# Side-chain substitutions in a nanobody against a CoA-binding domain

A protein surface that mixes small nonpolar residues with aromatic rings, charged groups and exposed backbone poses a problem of both shape and chemistry. A binder must cover the nonpolar parts closely while compensating any polar group that it deprives of water. Here that surface belongs to a CoA-binding domain-containing protein from Pseudomonadota, and the binder is a 113-residue nanobody.

The target sequence is: MTDQTSNKDLTAILTTNRRIALVGASAKPDRPSYGVMKFLLNHGYEVIPVNPTLAGTEIHGRRVVATLAEAAPFDMLDLFRRPTEVLAPVREAIQLGAKTIWMQLGVINEDAAHEAENAGLTVIMNRCPAIEIPRLHISGPTP

The starting nanobody is: QVQLQESGGGLVQAGGSLRLSCAASGNISSNNLMGWYRQAPGKEREFVAAITGGGITAYADSVKGRFTISRDNAKNTVYLQMNSLKPEDTAVYYCASNYYIYWGQGTQVTVSS

Backbone model:
Amino acid sequence: MTDQTSNKDLTAILTTNRRIALVGASAKPDRPSYGVMKFLLNHGYEVIPVNPTLAGTEIHGRRVVATLAEAAPFDMLDLFRRPTEVLAPVREAIQLGAKTIWMQLGVINEDAAHEAENAGLTVIMNRCPAIEIPRLHISGPTP
Amino acid sequence: QVQLQESGGGLVQAGGSLRLSCAASGNISSNNLMGWYRQAPGKEREFVAAITGGGITAYADSVKGRFTISRDNAKNTVYLQMNSLKPEDTAVYYCASNYYIYWGQGTQVTVSS
Repeated sequence: MTDQTSNKDLTAILTTNRRIALVGASAKPDRPSYGVMKFLLNHGYEVIPVNPTLAGTEIHGRRVVATLAEAAPFDMLDLFRRPTEVLAPVREAIQLGAKTIWMQLGVINEDAAHEAENAGLTVIMNRCPAIEIPRLHISGPTP
Repeated sequence: QVQLQESGGGLVQAGGSLRLSCAASGNISSNNLMGWYRQAPGKEREFVAAITGGGITAYADSVKGRFTISRDNAKNTVYLQMNSLKPEDTAVYYCASNYYIYWGQGTQVTVSS
């Protein structure tokens, strides 16, 4: 694990960040983003799926938007992209006023993390809410 | 579609052990998150353990050190080794797959004092 975020800090992030822009959204049931999106919806998060190719369709009953700007405002950017592809959406999330960058399992980009941290955002790398939320006994976001 | 079949439940004395199995069939990716939940009578279903395709595990505090989750990716099967069982572990144990989208029918575990 490349980040040093404490259980206390993870709990605070997952209870206070309610609106999530999910980049790398997929309609294929065997893809991690499909399952994680459903998990987050079931736990009371407002998830906006972002995928230019699928824009205008629905995933788990949520309309897919083409761009991250269309998902704004949001608290958290949730990234299901190759590590080499995360810098641009991280920079967009900074400009759009996000609080947290969450890079999923296998997604590690130290340069993007440093840019976000320097801009005052919280960065989580190489973690999954579907693991952390049950492990930490989190019910979901608070109002 | 994914089909999940649990097995290995039963009656056991406190302090004893059981090993649960959950075989998955259908369209399973190697990145699939699998896990176990349990539900005692009159209670909500609660998390027990989870394992990723890459072998990262997570456990509820109530079972740490007593239960071990493992998986055999070639067989699409997840296992729960339950040691040092207590009466409060009595529940129907459910296997879940694909980030808890698919659920098995459950297997009863009863721990007598």

All structures are models, and every gain, loss or preservation of binding is a computed judgement, not a measurement. Residues are numbered sequentially along each chain, without an antibody numbering scheme.

In the starting model, the binder's third complementarity-determining region (CDR3) lays Tyr99, Tyr100 and Ile101 against helical parts of the target, chiefly the stretch from Pro32 to Phe39, along with Ala130. Binder Leu33 and Phe47 cover target residues between Ala130 and Arg135, while binder Ser29 and Ile56 meet the target's loop residues Asp30 and Leu105, respectively. Each round makes one substitution in the running best and is compared with it.

## Round 1: Tyr59 to Trp

Binder Tyr59, in CDR2, only grazes target Arg135. Its replacement by Trp is predicted to be neutral, and the starting design remains the running best. The larger ring makes the same marginal contact, although binder Tyr100 now rests against target Ala130. Position 59 probably lies too far out for added aromatic surface to matter.

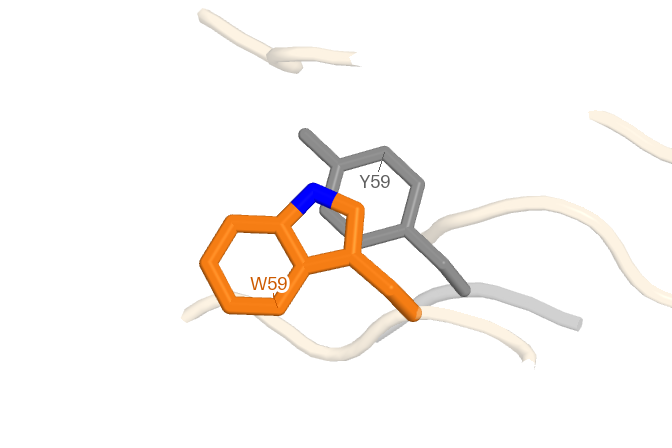
Tyr59 to Trp, with the old side chain in gray and the new one in orange; target residues, blue in the close-ups, are too distant to appear here. In every panel, a dashed line is a polar contact in that particular model; the description keeps to bonds found in a majority of the models.

## Round 2: Leu33 to Phe

In CDR1, binder Leu33 sits against the target's helical Ala130 and Ile131. The Phe variant is a poorer predicted binder and is set aside. The ring keeps Ile131 but loses Ala130, and binder Ser29 and Tyr99 lose their contacts with target Asp30 and Ala130, respectively. A rigid, bulkier ring seems to fit this nonpolar patch less well than a branched aliphatic chain.

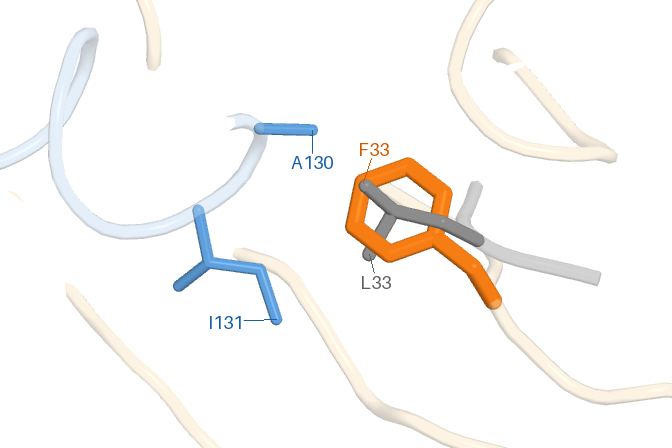
Leu33 to Phe, shown with target Ala130 and Ile131.

## Round 3: Asn98 to Gly

Binder Asn98, in CDR3, lightly touches target Pro29 and Gly35. With Gly in its place, predicted affinity is lower, so Asn is retained.

Gly makes no stable contact, and the nanobody shifts on the target. Binder Phe47 and Ala50 gain contact with target Ile131, and Phe47 leaves Pro134. At target Ala130, binder Leu33 falls away and Tyr100 trades its hydrogen bond for a packing contact. Because Gly frees the backbone, these changes suggest that Asn98 helps hold CDR3 in position.

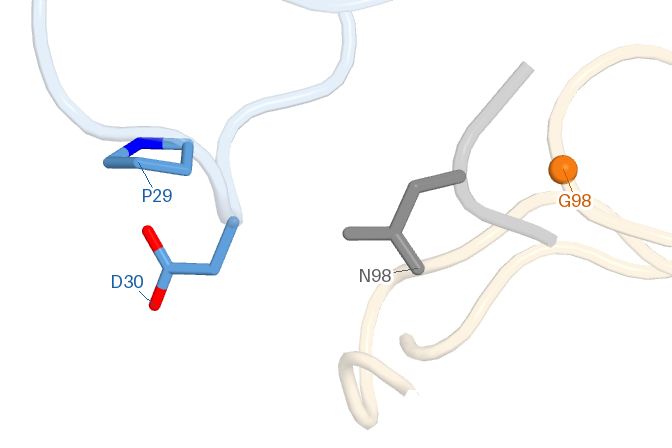
Asn98 to Gly, shown with target Pro29 and Asp30.

## Round 4: Tyr99 to His

Binder Tyr99, in CDR3, lies across target Pro32, Gly35 and Val36 and reaches Ala130. Substituting His is predicted to be deleterious, and Tyr stays. His keeps the contacts with Pro32, Gly35 and Val36 but no longer reaches Ala130. Its smaller, more polar ring probably covers this nonpolar surface less completely.

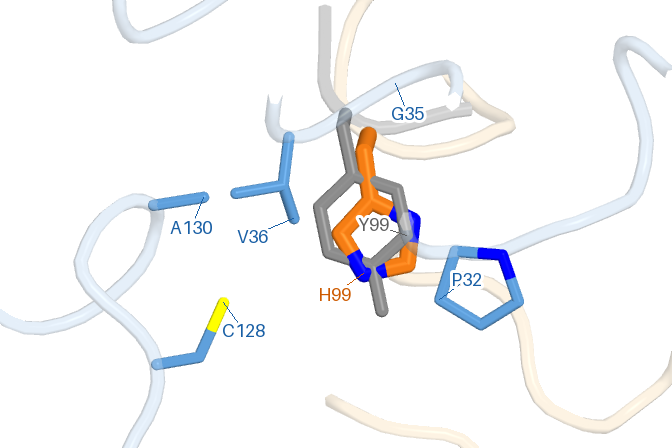
Tyr99 to His, shown with target Pro32, Gly35, Val36, Cys128 and Ala130.

## Round 5: Tyr99 to Arg

The same binder tyrosine, bridging target Pro32, Gly35, Val36 and Ala130, now becomes Arg. Predicted binding is greatly reduced, and the variant is discarded. The complex cannot be modelled reliably, so no new contacts can be assigned. A flexible, charged chain is plausibly a poor replacement for a flat ring in these nonpolar surroundings.

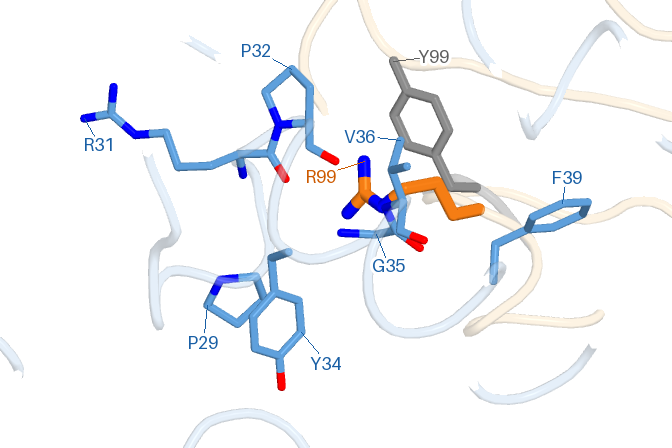
Tyr99 to Arg, overlaid on the earlier design's pose, with target residues including Pro32, Gly35, Val36 and Phe39.

## Round 6: Ile56 to Arg

In CDR2, binder Ile56 leans on Leu105 in a target loop. Changing it to Arg gives a better predicted binder, which becomes the running best. Arg56 exchanges that nonpolar contact for a hydrogen bond to the backbone of target Asn126, while binder Tyr99 loses its contact with target Ala130. A long hydrogen-bond donor appears to suit this part of the site, where the loop backbone offers a polar partner.

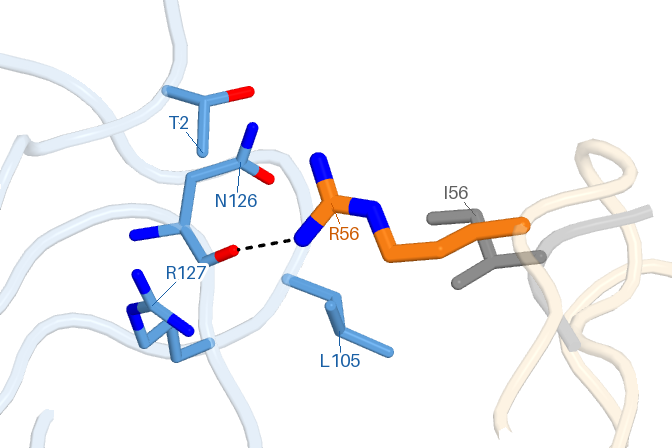
Ile56 to Arg, shown with target Thr2, Leu105, Asn126 and Arg127.

## Round 7: Arg56 to Gln

Binder Arg56, hydrogen-bonded to the backbone of target Asn126, is replaced by Gln. Predicted affinity falls, and Arg is kept. Gln only brushes target Leu105 and Asn126 and forms no hydrogen bond there. Polarity alone thus seems insufficient, and the advantage of Arg probably lies in its reach and its guanidinium group.

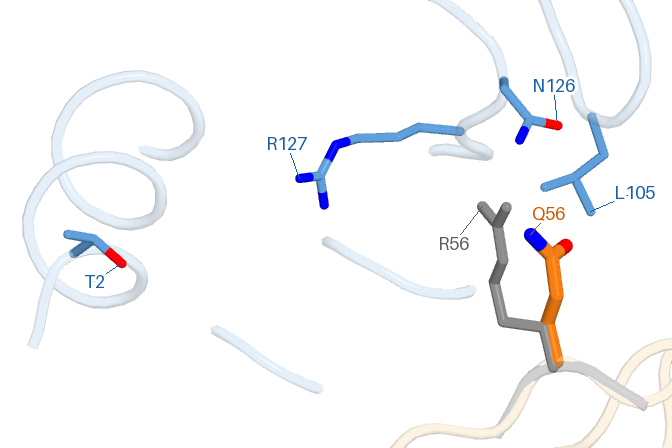
Arg56 to Gln, shown with target Thr2, Leu105, Asn126 and Arg127.

## Round 8: Tyr100 to Leu

Binder Tyr100, in CDR3, contacts target Phe39 and Ala130 and hydrogen-bonds to the Ala130 backbone. Leu at this position is predicted to be strongly deleterious and is not adopted.

Of those partners, Leu retains only Phe39. The running best's hydrogen bond from binder Asn98 to the target Pro29 backbone also disappears, as does the contact of binder Ile101 with target Gly35. New contacts, from binder Tyr37 to target Pro134 and binder Tyr99 to target Ala130, evidently do not compensate. Leu probably lacks both the length and the polar tip needed to link the two helical segments.

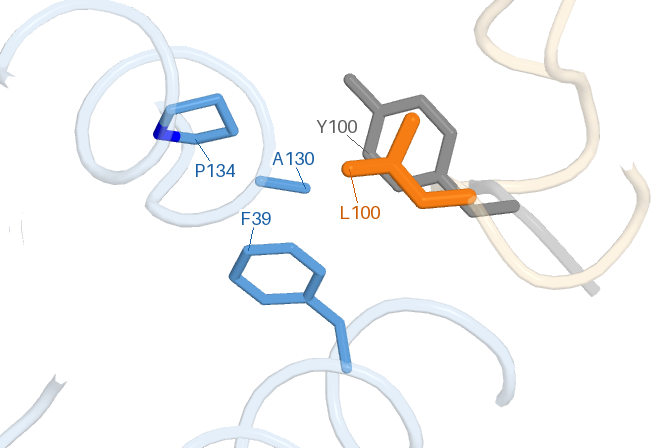
Tyr100 to Leu, shown with target Phe39, Ala130 and Pro134.

## Round 9: Asn31 to Asp

Binder Asn31, in CDR1, makes only glancing contact with target Pro32. Converting it to Asp improves predicted binding, and the substitution joins Arg56 in the running best. Asp31 sits more closely against Pro32. Since the two side chains are almost the same size, the added negative charge may contribute, but no salt bridge appears and the contacts explain the gain only in part.

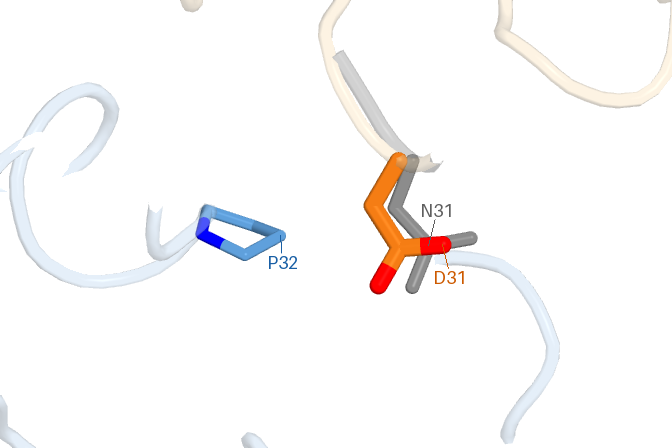
Asn31 to Asp, shown with target Pro32.

## Round 10: Asn27 to Ser

Also in CDR1, binder Asn27 rests against target Asp30. Predicted binding is essentially unchanged with Ser, and the running best keeps Asn. The shorter side chain only skims Asp30, which suggests that close contact from this position contributes little.

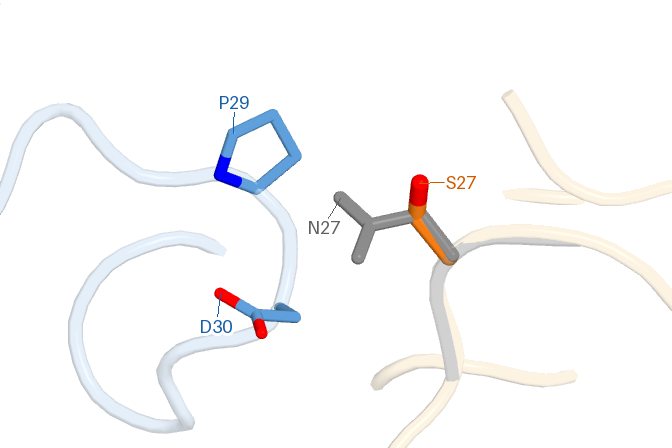
Asn27 to Ser, shown with target Pro29 and Asp30.

## Round 11: Tyr99 to Val

In the running best, binder Tyr99 covers target Pro32, Gly35, Val36 and Cys128. Replacing it with Val lowers predicted affinity, so the change is dropped. Val keeps Gly35 and Val36 but reaches neither Pro32 nor Cys128. In CDR1, binder Ser29 loses a hydrogen bond to the target Asp30 backbone, and binder Asp31 separates from target Pro32. A short nonpolar side chain apparently fills only part of the space that Tyr occupies.

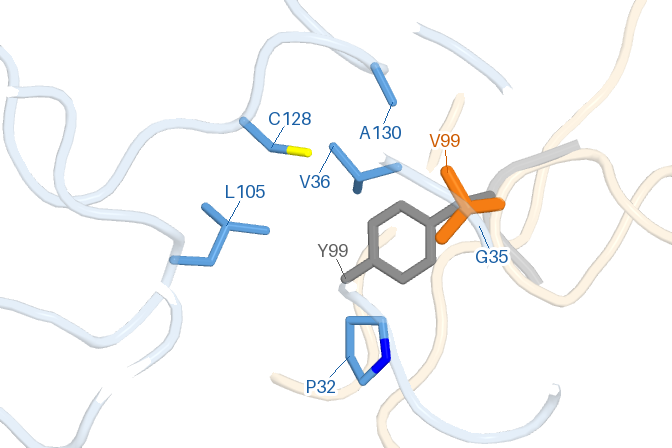
Tyr99 to Val, shown with target Pro32, Gly35, Val36, Leu105, Cys128 and Ala130.

## Round 12: Tyr99 to Met

Met, a longer nonpolar residue, next takes the place of binder Tyr99 over target Pro32, Gly35, Val36 and Cys128. The variant is a far poorer predicted binder, and Tyr is retained. No dependable binding geometry emerges from which to read the cause. Length and hydrophobicity are seemingly not enough without the shape of the ring.

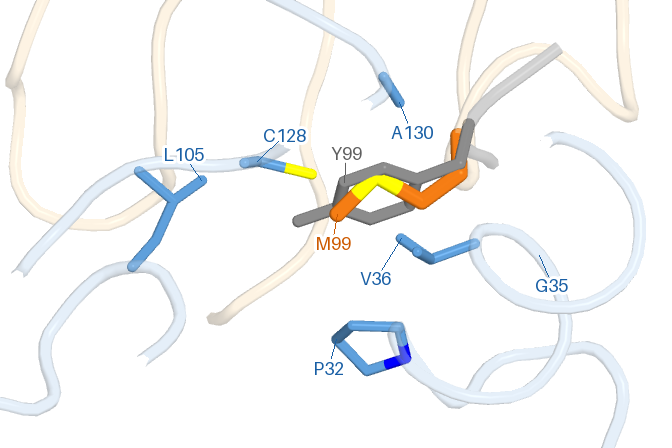
Tyr99 to Met, shown with target Pro32, Gly35, Val36, Leu105, Cys128 and Ala130.

## Round 13: Ile101 to Leu

Binder Ile101, in CDR3, lies against target Gly35 and Lys38. Its isomer Leu is predicted to be beneficial and is carried forward with Asp31 and Arg56.

Leu101 keeps Lys38 and exchanges Gly35 for target Tyr34. Moving the branch one carbon farther from the backbone probably lets the side chain meet the aromatic ring while staying beside the lysine's aliphatic stem. The gain comes even though binder Ser29 loses its hydrogen bond to target Asp30 and binder Asp31 its close contact with target Pro32, so neither contact seems essential.

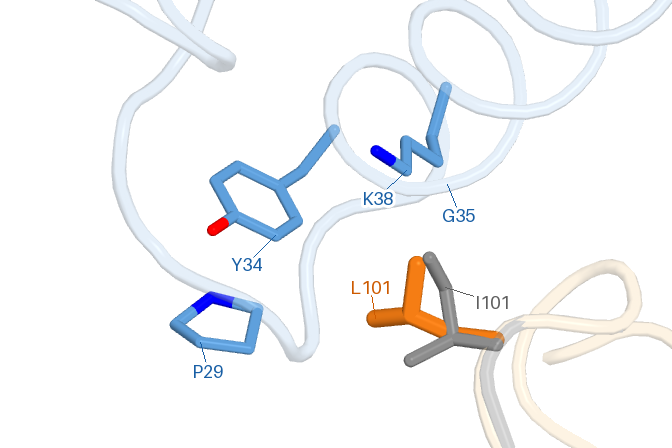
Ile101 to Leu, shown with target Pro29, Tyr34, Gly35 and Lys38.

## Round 14: Thr52 to Ala

In CDR2, binder Thr52 is at the limit of contact with target Leu105 and Ile131. Ala leaves predicted affinity about the same, and Thr remains in the running best. The smaller residue touches both just as lightly. Binder Leu101 gains contact with target Gly35, while binder Arg56 loses a hydrogen bond to target Asn126 but keeps the one to its backbone. These changes may offset each other, or each may simply be minor.

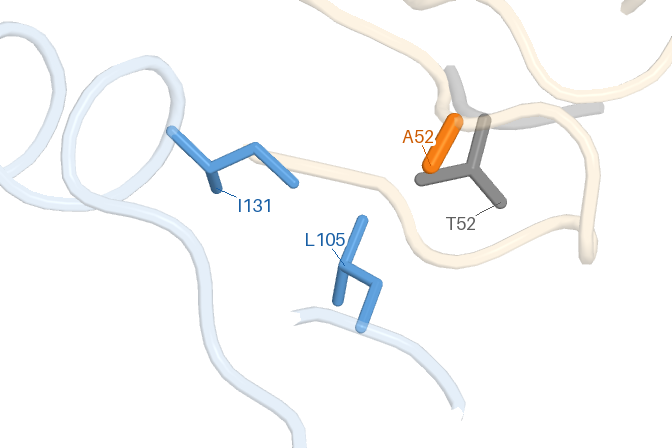
Thr52 to Ala, shown with target Leu105 and Ile131.

## Round 15: Tyr102 to Phe

Binder Tyr102, at the end of CDR3, grazes target Pro29. Removing its hydroxyl by substitution with Phe is predicted to be neutral, and the running best stands. Phe makes the same faint contact, so the hydroxyl appears to add little to the interface.

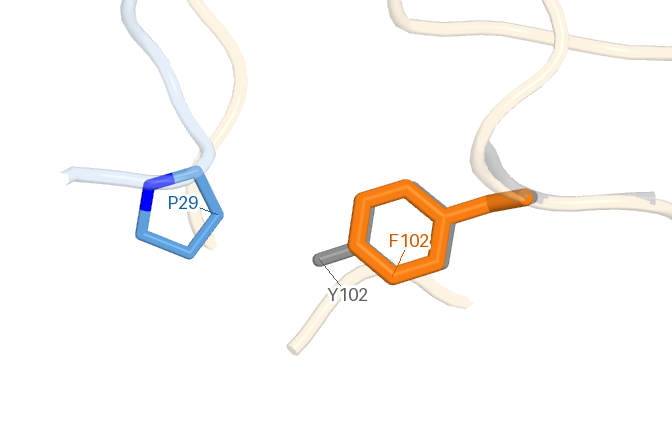
Tyr102 to Phe, shown with target Pro29.

## Round 16: Leu101 to Ala

Binder Leu101, which rests on target Tyr34 and Lys38, is shortened to Ala. Predicted affinity is much lower, and Leu stays.

Ala has no persistent contact with the target. Binder Asn98 also loses its hydrogen bond to target Pro29, binder Tyr99 exchanges target Cys128 for Ala130, and binder Ser29 regains contact with target Asp30. Together with the Ile comparison, this suggests that position 101 needs enough nonpolar bulk to reach the helix and help seat the rest of CDR3.

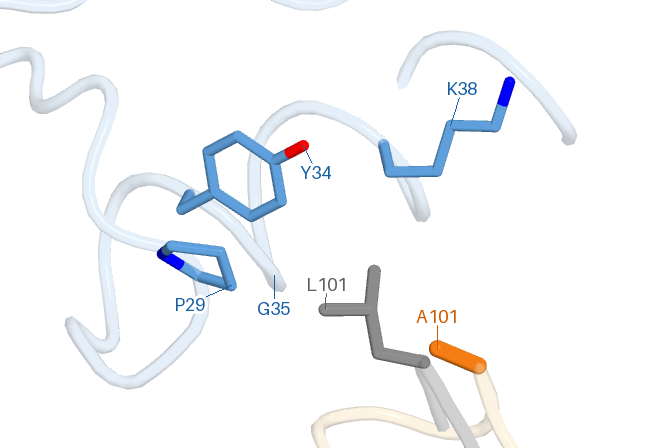
Leu101 to Ala, shown with target Pro29, Tyr34, Gly35 and Lys38.

## Round 17: Tyr100 to Ile

Binder Tyr100 now touches target Phe39, Ala130 and Pro134 and still hydrogen-bonds to the Ala130 backbone. With Ile here, predicted binding is sharply reduced, and the variant is not kept.

Like Leu, Ile holds only Phe39. Binder Ser29, Asp31 and Tyr99 recover their interactions with target Asp30, Pro32 and Ala130, respectively, without making up the loss. Both aliphatic variants point to the value of Tyr's link to Ala130, although neither separates the ring's contribution from the hydroxyl's.

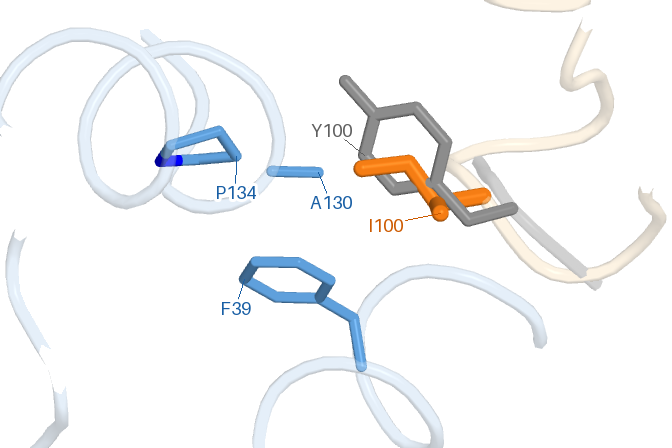
Tyr100 to Ile, shown with target Phe39, Ala130 and Pro134.

## Round 18: Tyr99 to Leu

Binder Tyr99, still seated on target Pro32, Gly35, Val36 and Cys128, is changed to Leu. The substitution is predicted to be severely deleterious, so Tyr remains. As with Arg and Met, the modelling finds no trustworthy placement for the nanobody. Every replacement tried is consistent with a preference for a broad aromatic ring, but the contacts do not explain why Val is tolerated better than Leu or Met.

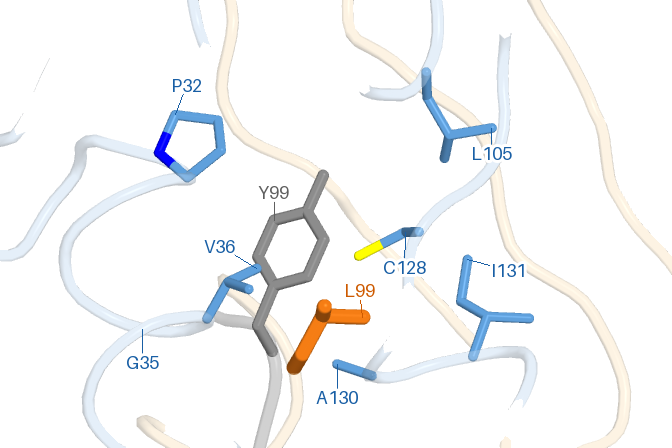
Tyr99 to Leu, shown with target residues including Pro32, Gly35, Val36, Cys128 and Ala130.

## The resulting design

The best design overall carries Asn31 to Asp, Ile56 to Arg and Ile101 to Leu. It is a far better predicted binder than the starting nanobody, and its interface is modelled with confidence.

Its sequence is: QVQLQESGGGLVQAGGSLRLSCAASGNISSDNLMGWYRQAPGKEREFVAAITGGGRTAYADSVKGRFTISRDNAKNTVYLQMNSLKPEDTAVYYCASNYYLYWGQGTQVTVSS

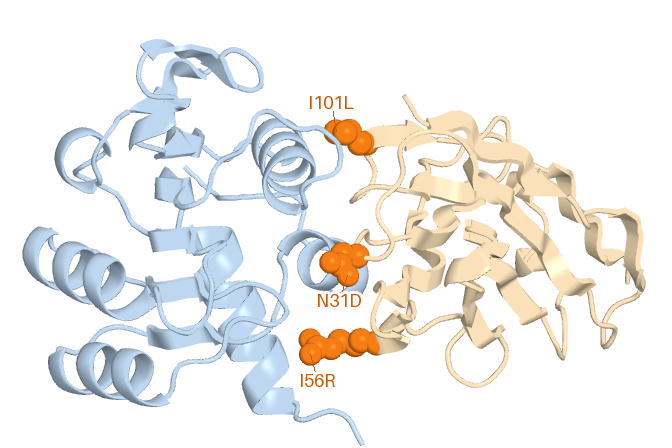
The whole final complex, with the target in pale blue, the binder in pale orange and the side chains that differ from the start as orange spheres.

## What the target asks of a binder

The predictions favor an interface centered on the binder's CDR3. Position 99 calls for Tyr, spread over target Pro32, Gly35, Val36 and Cys128. Position 100 also calls for Tyr, which spans target Phe39, Ala130 and Pro134 and hydrogen-bonds to the Ala130 backbone. Leu is the preferred residue at 101, against target Tyr34 and Lys38, and Asn at 98 appears to steady the loop while bonding to the target Pro29 backbone.

Around this core, the models favor Leu at binder position 33, against target Ala130 and Ile131, and Arg at 56, long enough to hydrogen-bond to target Asn126. Asp is preferred to Asn at 31, for reasons that remain unclear. Framework Phe47 covers target Pro134 and Arg135 but is never varied. The single changes tried at binder positions 27, 52, 59 and 102 make little predicted difference.

The predictions argue against replacing either central tyrosine with an aliphatic residue, placing His or Arg at 99, trimming 101 to Ala or 98 to Gly, enlarging 33 to Phe, or shortening 56 to Gln. Across this site, they favor side chains of the right shape and reach over those that are merely hydrophobic or polar.